# Designing a Minibinder Against a Winged Helix-Turn-Helix Regulator

The target is a winged helix-turn-helix transcriptional regulator from Ferrovibrio; the sequence shown may be only one domain of it.

Target sequence: MTNKITSATKPESHATALEDGCCTTGLPPAALAESLRPADEELAMLAKALGHPVRILILRNLLRIGACYFGKLADLLPVAPSTASQHLTILKDAGLVKGEIEGDRPCYCIDLEKLRRMQHLIGDL

Starting binder, the first template: SDDSDEDEIAAAVEEALLLVALGDFDKAIELLEEKEKNEPNEENKEAYEFWIELFKGARELKKARG

Predicted structure:
């Protein structure tokens, strides 16, 4: 009934004890969390999508512009246009960017809610 | 070098995430700041800066809830 974890959140020892220059004990494998939560999967997917400097540059540029860019963002990037399109697709698939990468009027918007969601997920580690 | 810059940045971020999970948000940010300071490539420095700001925002959100 209760969701409060009191005893289980205090591992066998405090890591700050420093008796041997390592953590005082390793957690037994059975005490480790084995449930893969949707939040952990979401954070991993978002972190993987941000794991490239060109994809970071795309997001920084969108933030500086005011969240949306109307035009070929590839012209602002230090890679070939096909490579830029691949990076934009990765960001769009992760939900960090919205818009139309192809078509008559390409547009790209950063999803600020998703970025703040990622910050929330990091903070809940 | 022949190593991918993507791999180095990803490894640093993974280490920072581990530090946050171990309860040391400040050390995670310091690690990323040290990587950024020692990084010679300007685009890679800017990537580290983005991650640093993301972690700082996450720290502030955690403080606001705690």
């Amino acid at each position: 009934m209760t969701n409060k974890i009191t005893s289980a959140t205090k591992p066998e020892s405090h890591a700050t004890a420093l008796e041997d220059g390592c953590c005082t004990t390793g957690l037994p494998p059975a005490a480790l969390a084995e449930s893969l939560r949707p939040a952990d999967e979401e954070l991993a997917m978002l972190a993987k999508a941000l794991g490239h400097p060109v994809r970071i540059l795309i997001l920084r540029n969108l933030l500086r512009i005011g969240a949306c860019y109307f035009g070929k963002l590839a012209d602002l990037l230090p890679v070939a246009p096909s490579t830029a399109s691949q990076h934009l697709t990765i960001l769009k698939d992760a939900g960090l960017v919205k818009g139309e990468i192809e078509g008559d009027r390409p547009c790209y918007c950063i999803d600020l809610e998703k970025l703040r969601r990622m910050q929330h997920l990091i903070g809940d580690l | 070098s022949d190593d991918s810059d993507e791999d180095e940045i990803a490894a640093a971020v993974e280490e920072a995430l581990l530090l946050v999970a171990l309860g040391d948000f400040d050390k995670a940010i310091e690690l990323l700041e040290e990587k950024e300071k020692n990084e010679p490539n300007e685009e890679n420095k800017e990537a580290y800066e983005f991650w640093i700001e993301l972690f700082k925002g996450a720290r502030e959100l955690k403080k606001a809830r705690g």

Every structure and every outcome described here is computed, not measured in a laboratory.

## The outer contacts of the three helices

Were the binder to take on E6V, F25D and R65L together, the predicted result would be essentially no change in binding, so the template stays as it is. In the template, Glu6 on helix 1 lies against the target's Gly51 and His52 and forms a salt bridge with Arg55. Val6 gives that up and rests on Pro53 instead. Phe25 on helix 2 covers the target's Ile122 and Gly123, while Asp25 holds no steady contact. Arg65, near the end of helix 3, pairs with Asp124 and hydrogen-bonds to His120; Leu65 only grazes His120. Gains and losses may cancel, but the trio cannot say which edit does what.

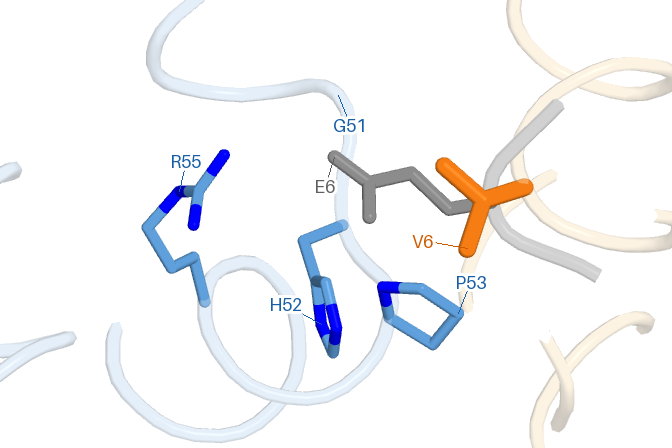
E6V, with the old side chain in gray, the new one in orange and the target's Gly51, His52, Pro53 and Arg55 in blue. These views use one predicted model apiece and draw its polar contacts as dashes; a bond that most other predictions lack is treated as absent in the text.

The A58L candidate is predicted to engage the target less strongly than the template does, and the edit is not kept. Ala58 sits on helix 3, where its small side chain rests on the target's Gln119 and Ile122. The model finds no reliable placement for the Leu58 version, so there are no new contacts to read. One inference is size: leucine is much bulkier than alanine and may not fit in this spot.

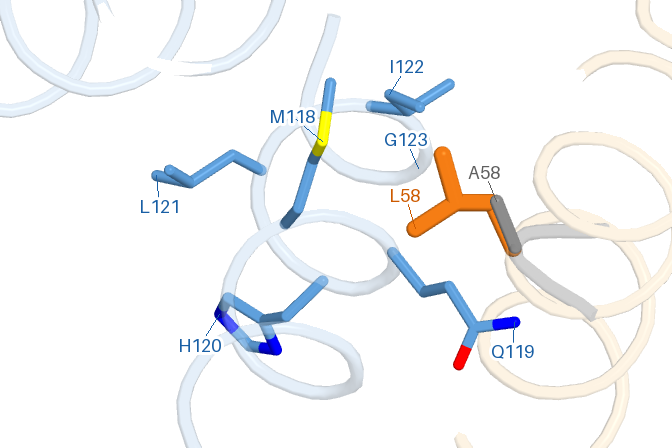
A58L laid onto the earlier design's pose, near the target's Met118, Gln119, His120, Ile122 and Gly123.

## The start of helix 3, near Pro53 and Arg60

If L22K, E39S and E46F are tested together, the candidate should come out behind the template, according to the prediction; the template stands. Leu22 on helix 1 and Glu39 in a loop have no steady contact with the target to begin with. Glu46 on helix 3 does: it packs against the target's Arg60 and forms a salt bridge with it. Phenylalanine has no charge to offer Arg60, which may be part of the problem. The new pose is unreliable, however, and three edits came together, so the blame cannot be assigned.

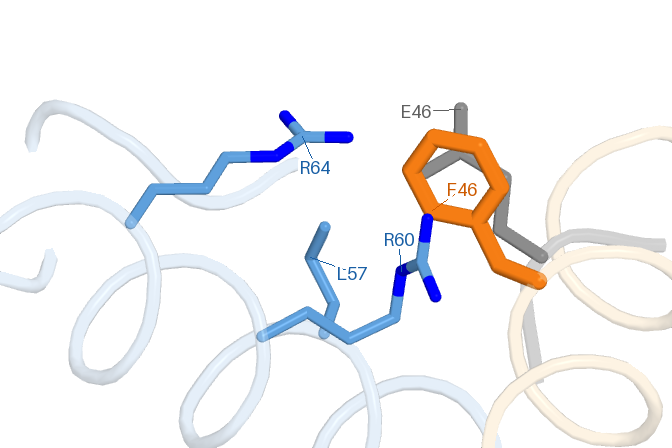
E46F, near the target's Leu57, Arg60 and Arg64.

Introducing E43L is predicted to raise binding to the target, and by a large margin. This candidate becomes the template, with Leu43 carried forward. Position 43 is at the start of helix 3. Glu43 makes only marginal contact with the target's Pro53 and Pro78, whereas Leu43 packs firmly against Pro53 and Leu57. The likely reason is simple: a nonpolar side chain suits these nonpolar neighbors better than a charged one. Because this edit was made alone, the predicted gain belongs to it.

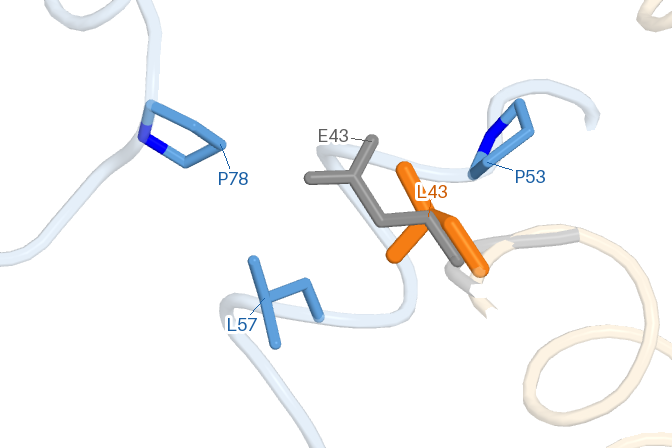
E43L, near the target's Pro53, Leu57 and Pro78.

## Around Ile122 and the end of the target chain

Flagging F25Y: probably far looser than the template, by the model's estimate, so Phe25 stays. Phe25, on helix 2, packs on the target's Ile122 and Gly123. Tyrosine keeps the aromatic ring and adds a polar hydroxyl, which may be unwelcome beside Ile122. No trustworthy pose is available to test that idea. The earlier F25D edit, which belonged to a trio with no net effect, is also a reason for caution about how much this position matters on its own.

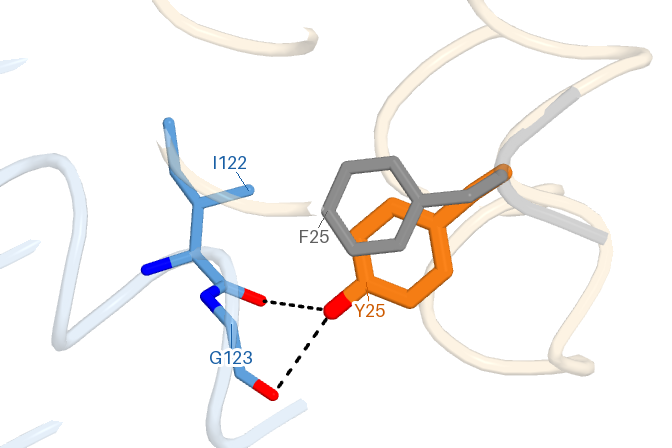
F25Y, near the target's Ile122 and Gly123.

The candidate combining L17F, L43D and K62R shows much poorer predicted binding, and none of the three edits is kept. Leu17 on helix 1 packs on the target's Ile122 and Leu125. Leu43 is the recently gained contact with Pro53 and Leu57. Lys62, late in helix 3, packs on Gly123, and its side chain hydrogen-bonds to that residue's backbone. L43D puts a negative charge back among nonpolar residues, a plausible source of trouble, but the model gives no dependable pose and the edits are not separated.

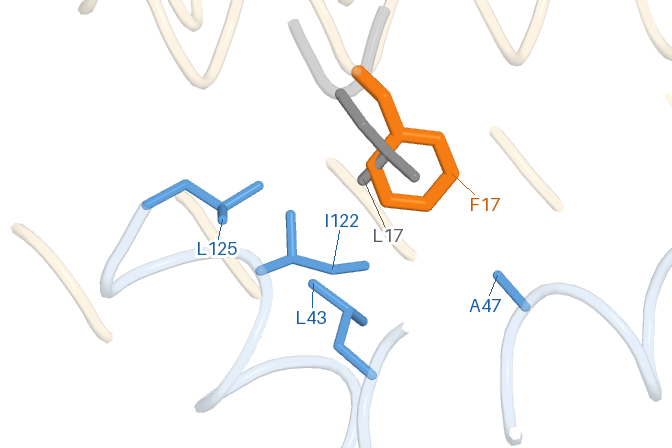
L17F, near the target's Leu43, Ala47, Ile122 and Leu125.

Were the binder to take on A21V, G57T and R65V together, the predicted result would be a large loss of binding; the template is unchanged. Ala21 on helix 1 lightly touches the target's Leu125, and Gly57 on helix 3 lightly touches Gln119. Arg65 packs on His120. Two of these edits add bulk at close quarters, so crowding is one possibility, while the third removes a positive charge. With no reliable pose, the contacts cannot settle the matter.

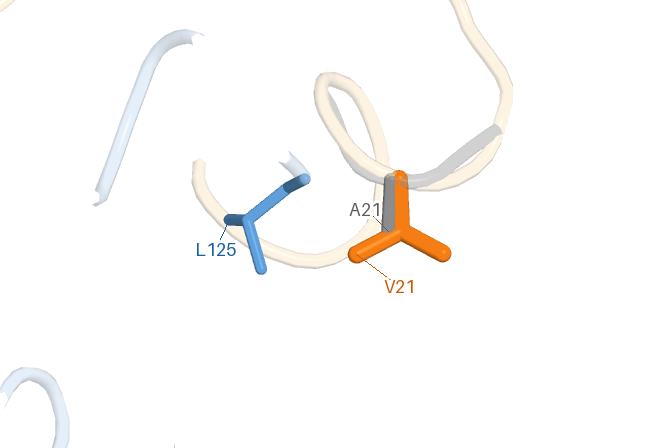
A21V laid onto the earlier design's pose, near the target's Leu125.

## The middle of helix 3

The A47S candidate is predicted to engage the target about as strongly as the template does, so Ala47 is retained. Ala47 sits on helix 3 against the target's Pro53 and Ile56. Ser47 keeps the contact with Ile56 but no longer packs on Pro53. Alanine and serine are similar in size, which may be why the exchange costs so little.

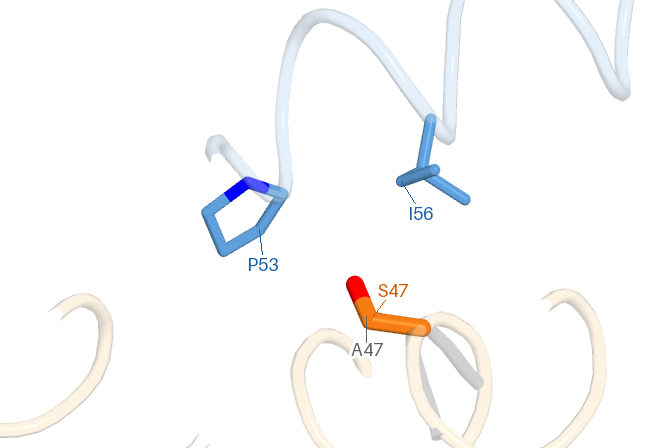
A47S, near the target's Pro53 and Ile56.

If F50L is tested, it should come out far behind the template, on this prediction, and Phe50 remains. Phe50 is in the middle of helix 3, packed against the target's Leu50, Ile56, Leu59 and Arg60. Leucine is also nonpolar, but it is smaller and has no aromatic ring, so it may fill this broad contact less well. The variant's pose is too uncertain to show what replaces those contacts.

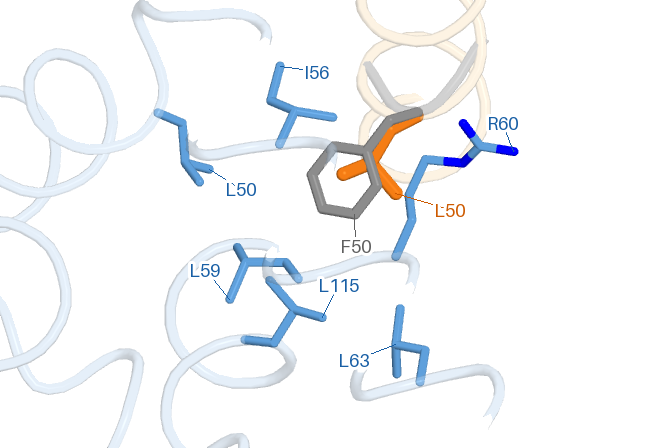
F50L laid onto the earlier design's pose, near the target's Leu50, Ile56, Leu59, Arg60, Leu63 and Leu115.

Introducing F50Y is predicted to lower binding to the target, again by a large margin, and the template keeps Phe50. The surroundings are the same: Leu50, Ile56, Leu59 and Arg60. This time the ring is retained and a hydroxyl is added. Taken with F50L, the result suggests that the site calls for a side chain that is both aromatic and fully nonpolar. As before, no dependable pose exists to confirm it.

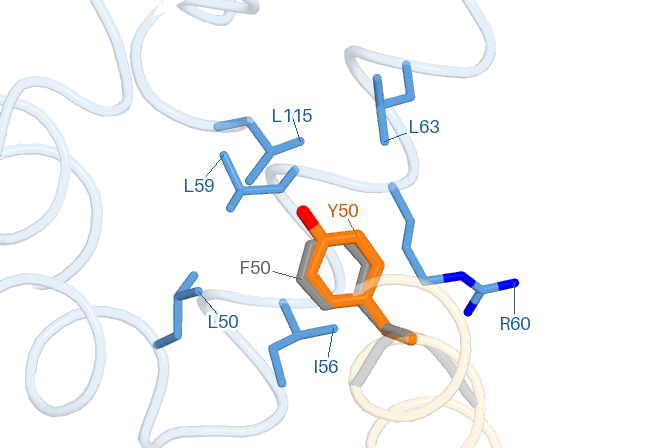
F50Y laid onto the earlier design's pose, near the target's Leu50, Ile56, Leu59, Arg60, Leu63 and Leu115.

Flagging F55L: probably looser than the template, the model suggests, so Phe55 stays. Phe55, one turn or so further along helix 3, packs on the target's Ile122, and Leu55 does the same. Elsewhere, the binder's Phe50 even picks up a contact with the target's Leu115. The listed contacts therefore do not explain the loss. Leucine's smaller size may mean a thinner contact with Ile122, but that is only a guess.

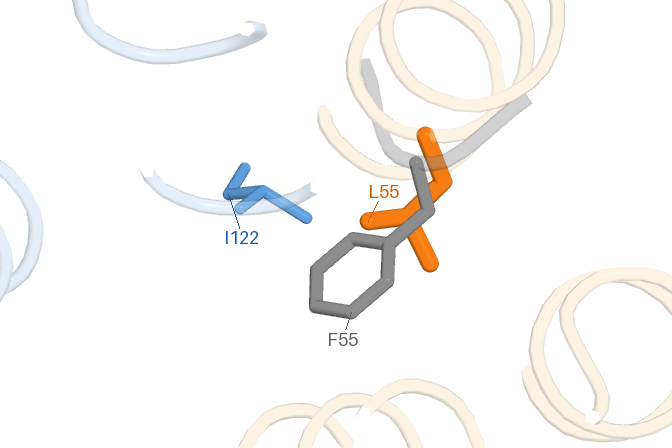
F55L, near the target's Ile122.

## Arg60 and Gly123

The E46N candidate shows much better predicted binding and becomes the new template, carrying Asn46 alongside Leu43. In the previous template, Glu46 on helix 3 packs on the target's Arg60, with no salt bridge now listed. Asn46 still packs there, and it adds hydrogen bonds to Arg60 from both its side chain and its backbone. The binder's Leu61 also gains a contact with Arg116. A neutral, polar side chain can evidently serve Arg60 in the model, and the new hydrogen bonds are a reasonable explanation for the gain.

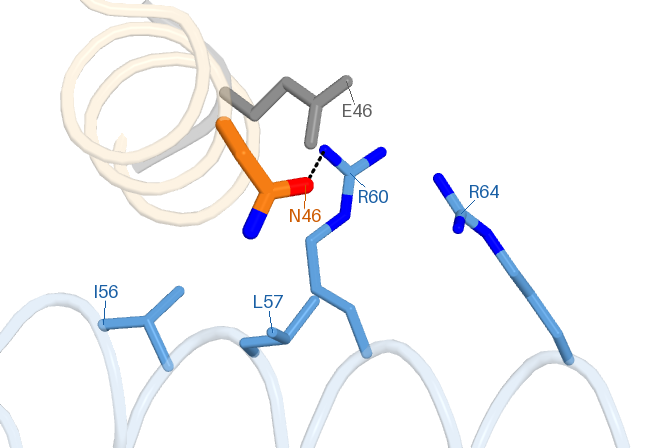
E46N, near the target's Ile56, Leu57, Arg60 and Arg64.

Were the binder to take on F25Y in this new setting, the predicted result would be a large loss of binding, and Phe25 is kept. Here the model does offer contacts. The side chain of Tyr25 hydrogen-bonds to the backbone of the target's Gly123, but the packing of Phe25 on Ile122 and Gly123 is no longer listed. Two hydrogen bonds elsewhere also vanish: one from the backbone of Leu54 to Gln119, the other from Arg65 to His120. The inference is that one new polar contact does not repay the lost nonpolar packing.

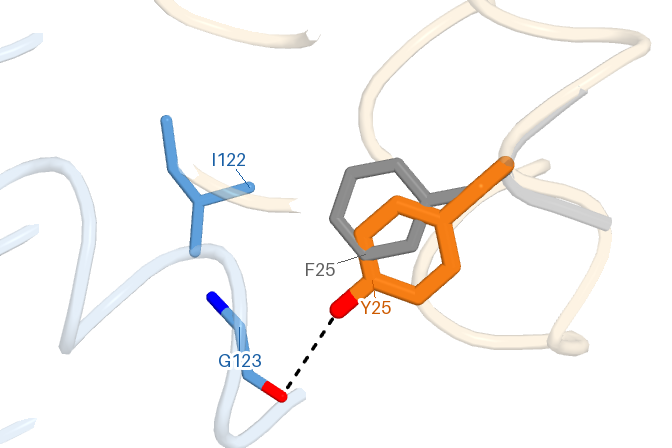
F25Y, with the old binder laid onto the new pose, near the target's Ile122 and Gly123.

## Across helices 1, 2 and 3

The A47S candidate, tried on the newer template, is predicted to engage the target about as strongly as that template does; Ala47 stays. Once more, Ser47 holds on to the target's Ile56 and loses Pro53. The binder's Trp51 also stops packing on Ile56. The agreement between the two backgrounds supports the view that position 47 tolerates either small residue.

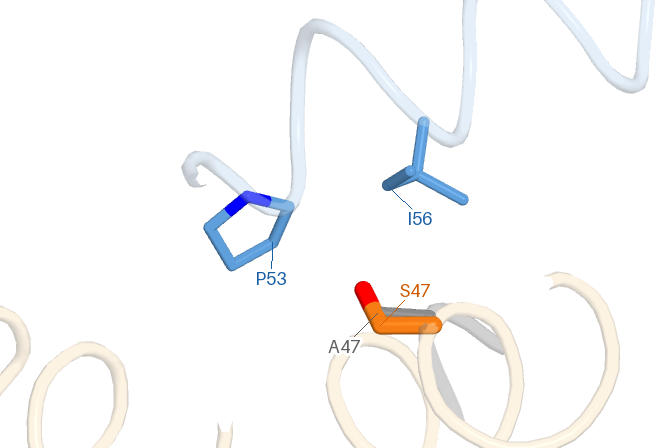
A47S in the newer template, near the target's Pro53 and Ile56.

If E6D, I9V and F25Y are tested together, the candidate should come out far behind the template, as predicted, and all three are dropped. On helix 1, Glu6 packs on the target's Gly51 and His52, and Ile9 lightly touches Pro53. Both edits there shorten a side chain while preserving its character. Tyr25 has already done badly alone in two templates, so it is the natural suspect, though this trio has no reliable pose and does not isolate it.

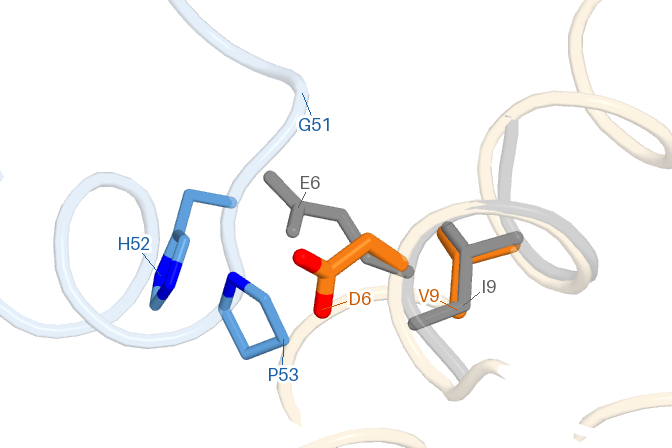
E6D and I9V laid onto the earlier design's pose, near the target's Gly51, His52 and Pro53.

Introducing K27G, W51L and K62R together is predicted to raise binding to the target, a plain gain. All three are carried forward in a new template. Position 27, on helix 2, has no steady contact before or after. On helix 3, Trp51 packs on the target's Ala47, Leu50, Ile56 and Met118, while Leu51 keeps only Ile56. Arg62 hydrogen-bonds to the backbones of Gly123 and Leu125, where Lys62 reached only Gly123. On helix 1, Ile9 and Ala10 now pack on Gly51, and Val13 on Ala47. In exchange, Leu17 loses Leu125, Leu61 loses Arg116 and Arg65 loses its hydrogen bond to His120. Arg62's extra hydrogen bond may help, but the edits' shares are unknown.

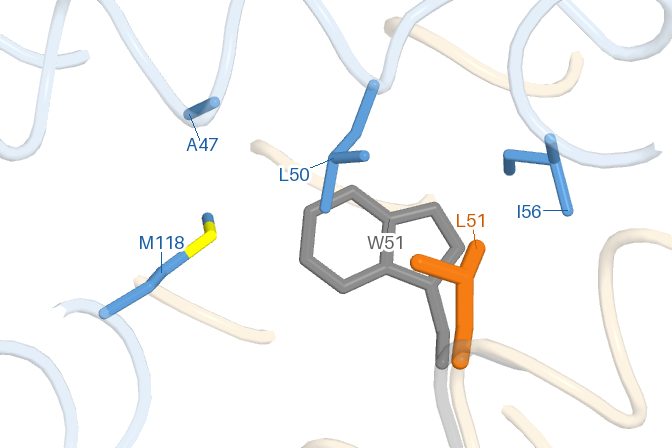
W51L, near the target's Ala47, Leu50, Ile56 and Met118.

Flagging E6D, I9V and E36R: probably indistinguishable from the template, by prediction, so the template is left alone. Asp6 still packs on the target's His52 and adds a hydrogen bond to it. Val9 keeps Ile9's contacts with Gly51 and Pro53. Position 36, on helix 2, touches nothing steadily with either residue. The preserved contacts fit the level result. They also suggest that E6D and I9V were not the main trouble in the earlier trio with F25Y, although the template has changed since.

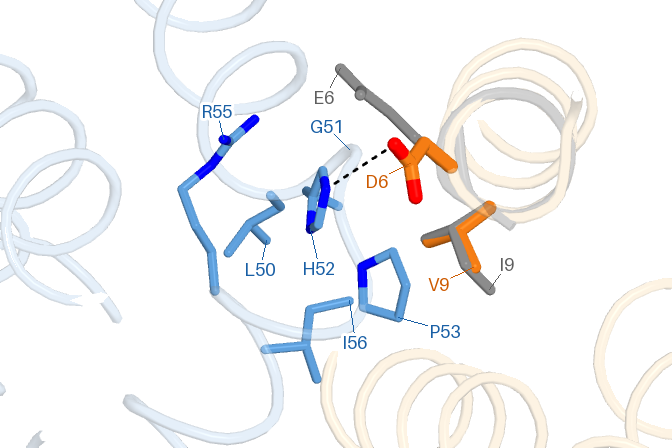
I9V and E6D, near the target's Leu50, Gly51, His52, Pro53, Arg55 and Ile56.

The best design overall is therefore the template carrying K27G, E43L, E46N, W51L and K62R, predicted to bind far better than the starting binder.

Best design: SDDSDEDEIAAAVEEALLLVALGDFDGAIELLEEKEKNEPNELNKNAYEFLIELFKGARELRKARG

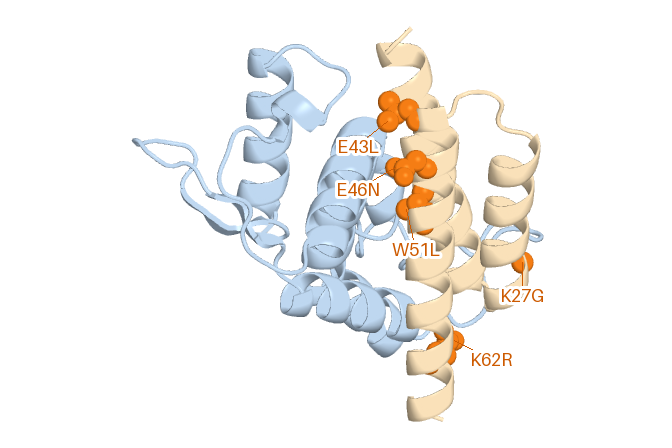
The whole final complex, with the target in pale blue, the binder in pale orange and the side chains that differ from the start shown as orange spheres.

## What this target wants from a binder

The predictions favor a binder whose helix 3 carries most of the interface. Its center should present phenylalanine at position 50 to the target's Leu50, Ile56, Leu59 and Arg60; both a smaller nonpolar residue and a hydroxylated ring are predicted to cost a great deal. Phenylalanine is also favored at 55, against Ile122, though the contacts do not show why.

At the start of that helix, position 43 favors leucine against Pro53 and Leu57, and acidic residues look like a poor choice. Position 46 favors asparagine, which hydrogen-bonds to Arg60. Small residues suit 47, and alanine is preferred to leucine at 58.

On helix 2, phenylalanine at 25 is the safer choice against Ile122 and Gly123. Tyrosine does badly alone in two templates, while aspartate was tried only within a trio that made no difference. On helix 1, positions 6 and 9 appear tolerant of a shorter acid and a shorter nonpolar residue.

Some questions stay open. Arginine at 62 makes appealing contacts with the backbones of Gly123 and Leu125, but it appears in one improved trio and one much poorer one. Leucine at 51 and glycine at 27 were never tested apart from it. In general, the predictions favor nonpolar side chains over the target's nonpolar patches, hydrogen bonding at Arg60, and caution about adding bulk or stray polar groups where the packing is already close.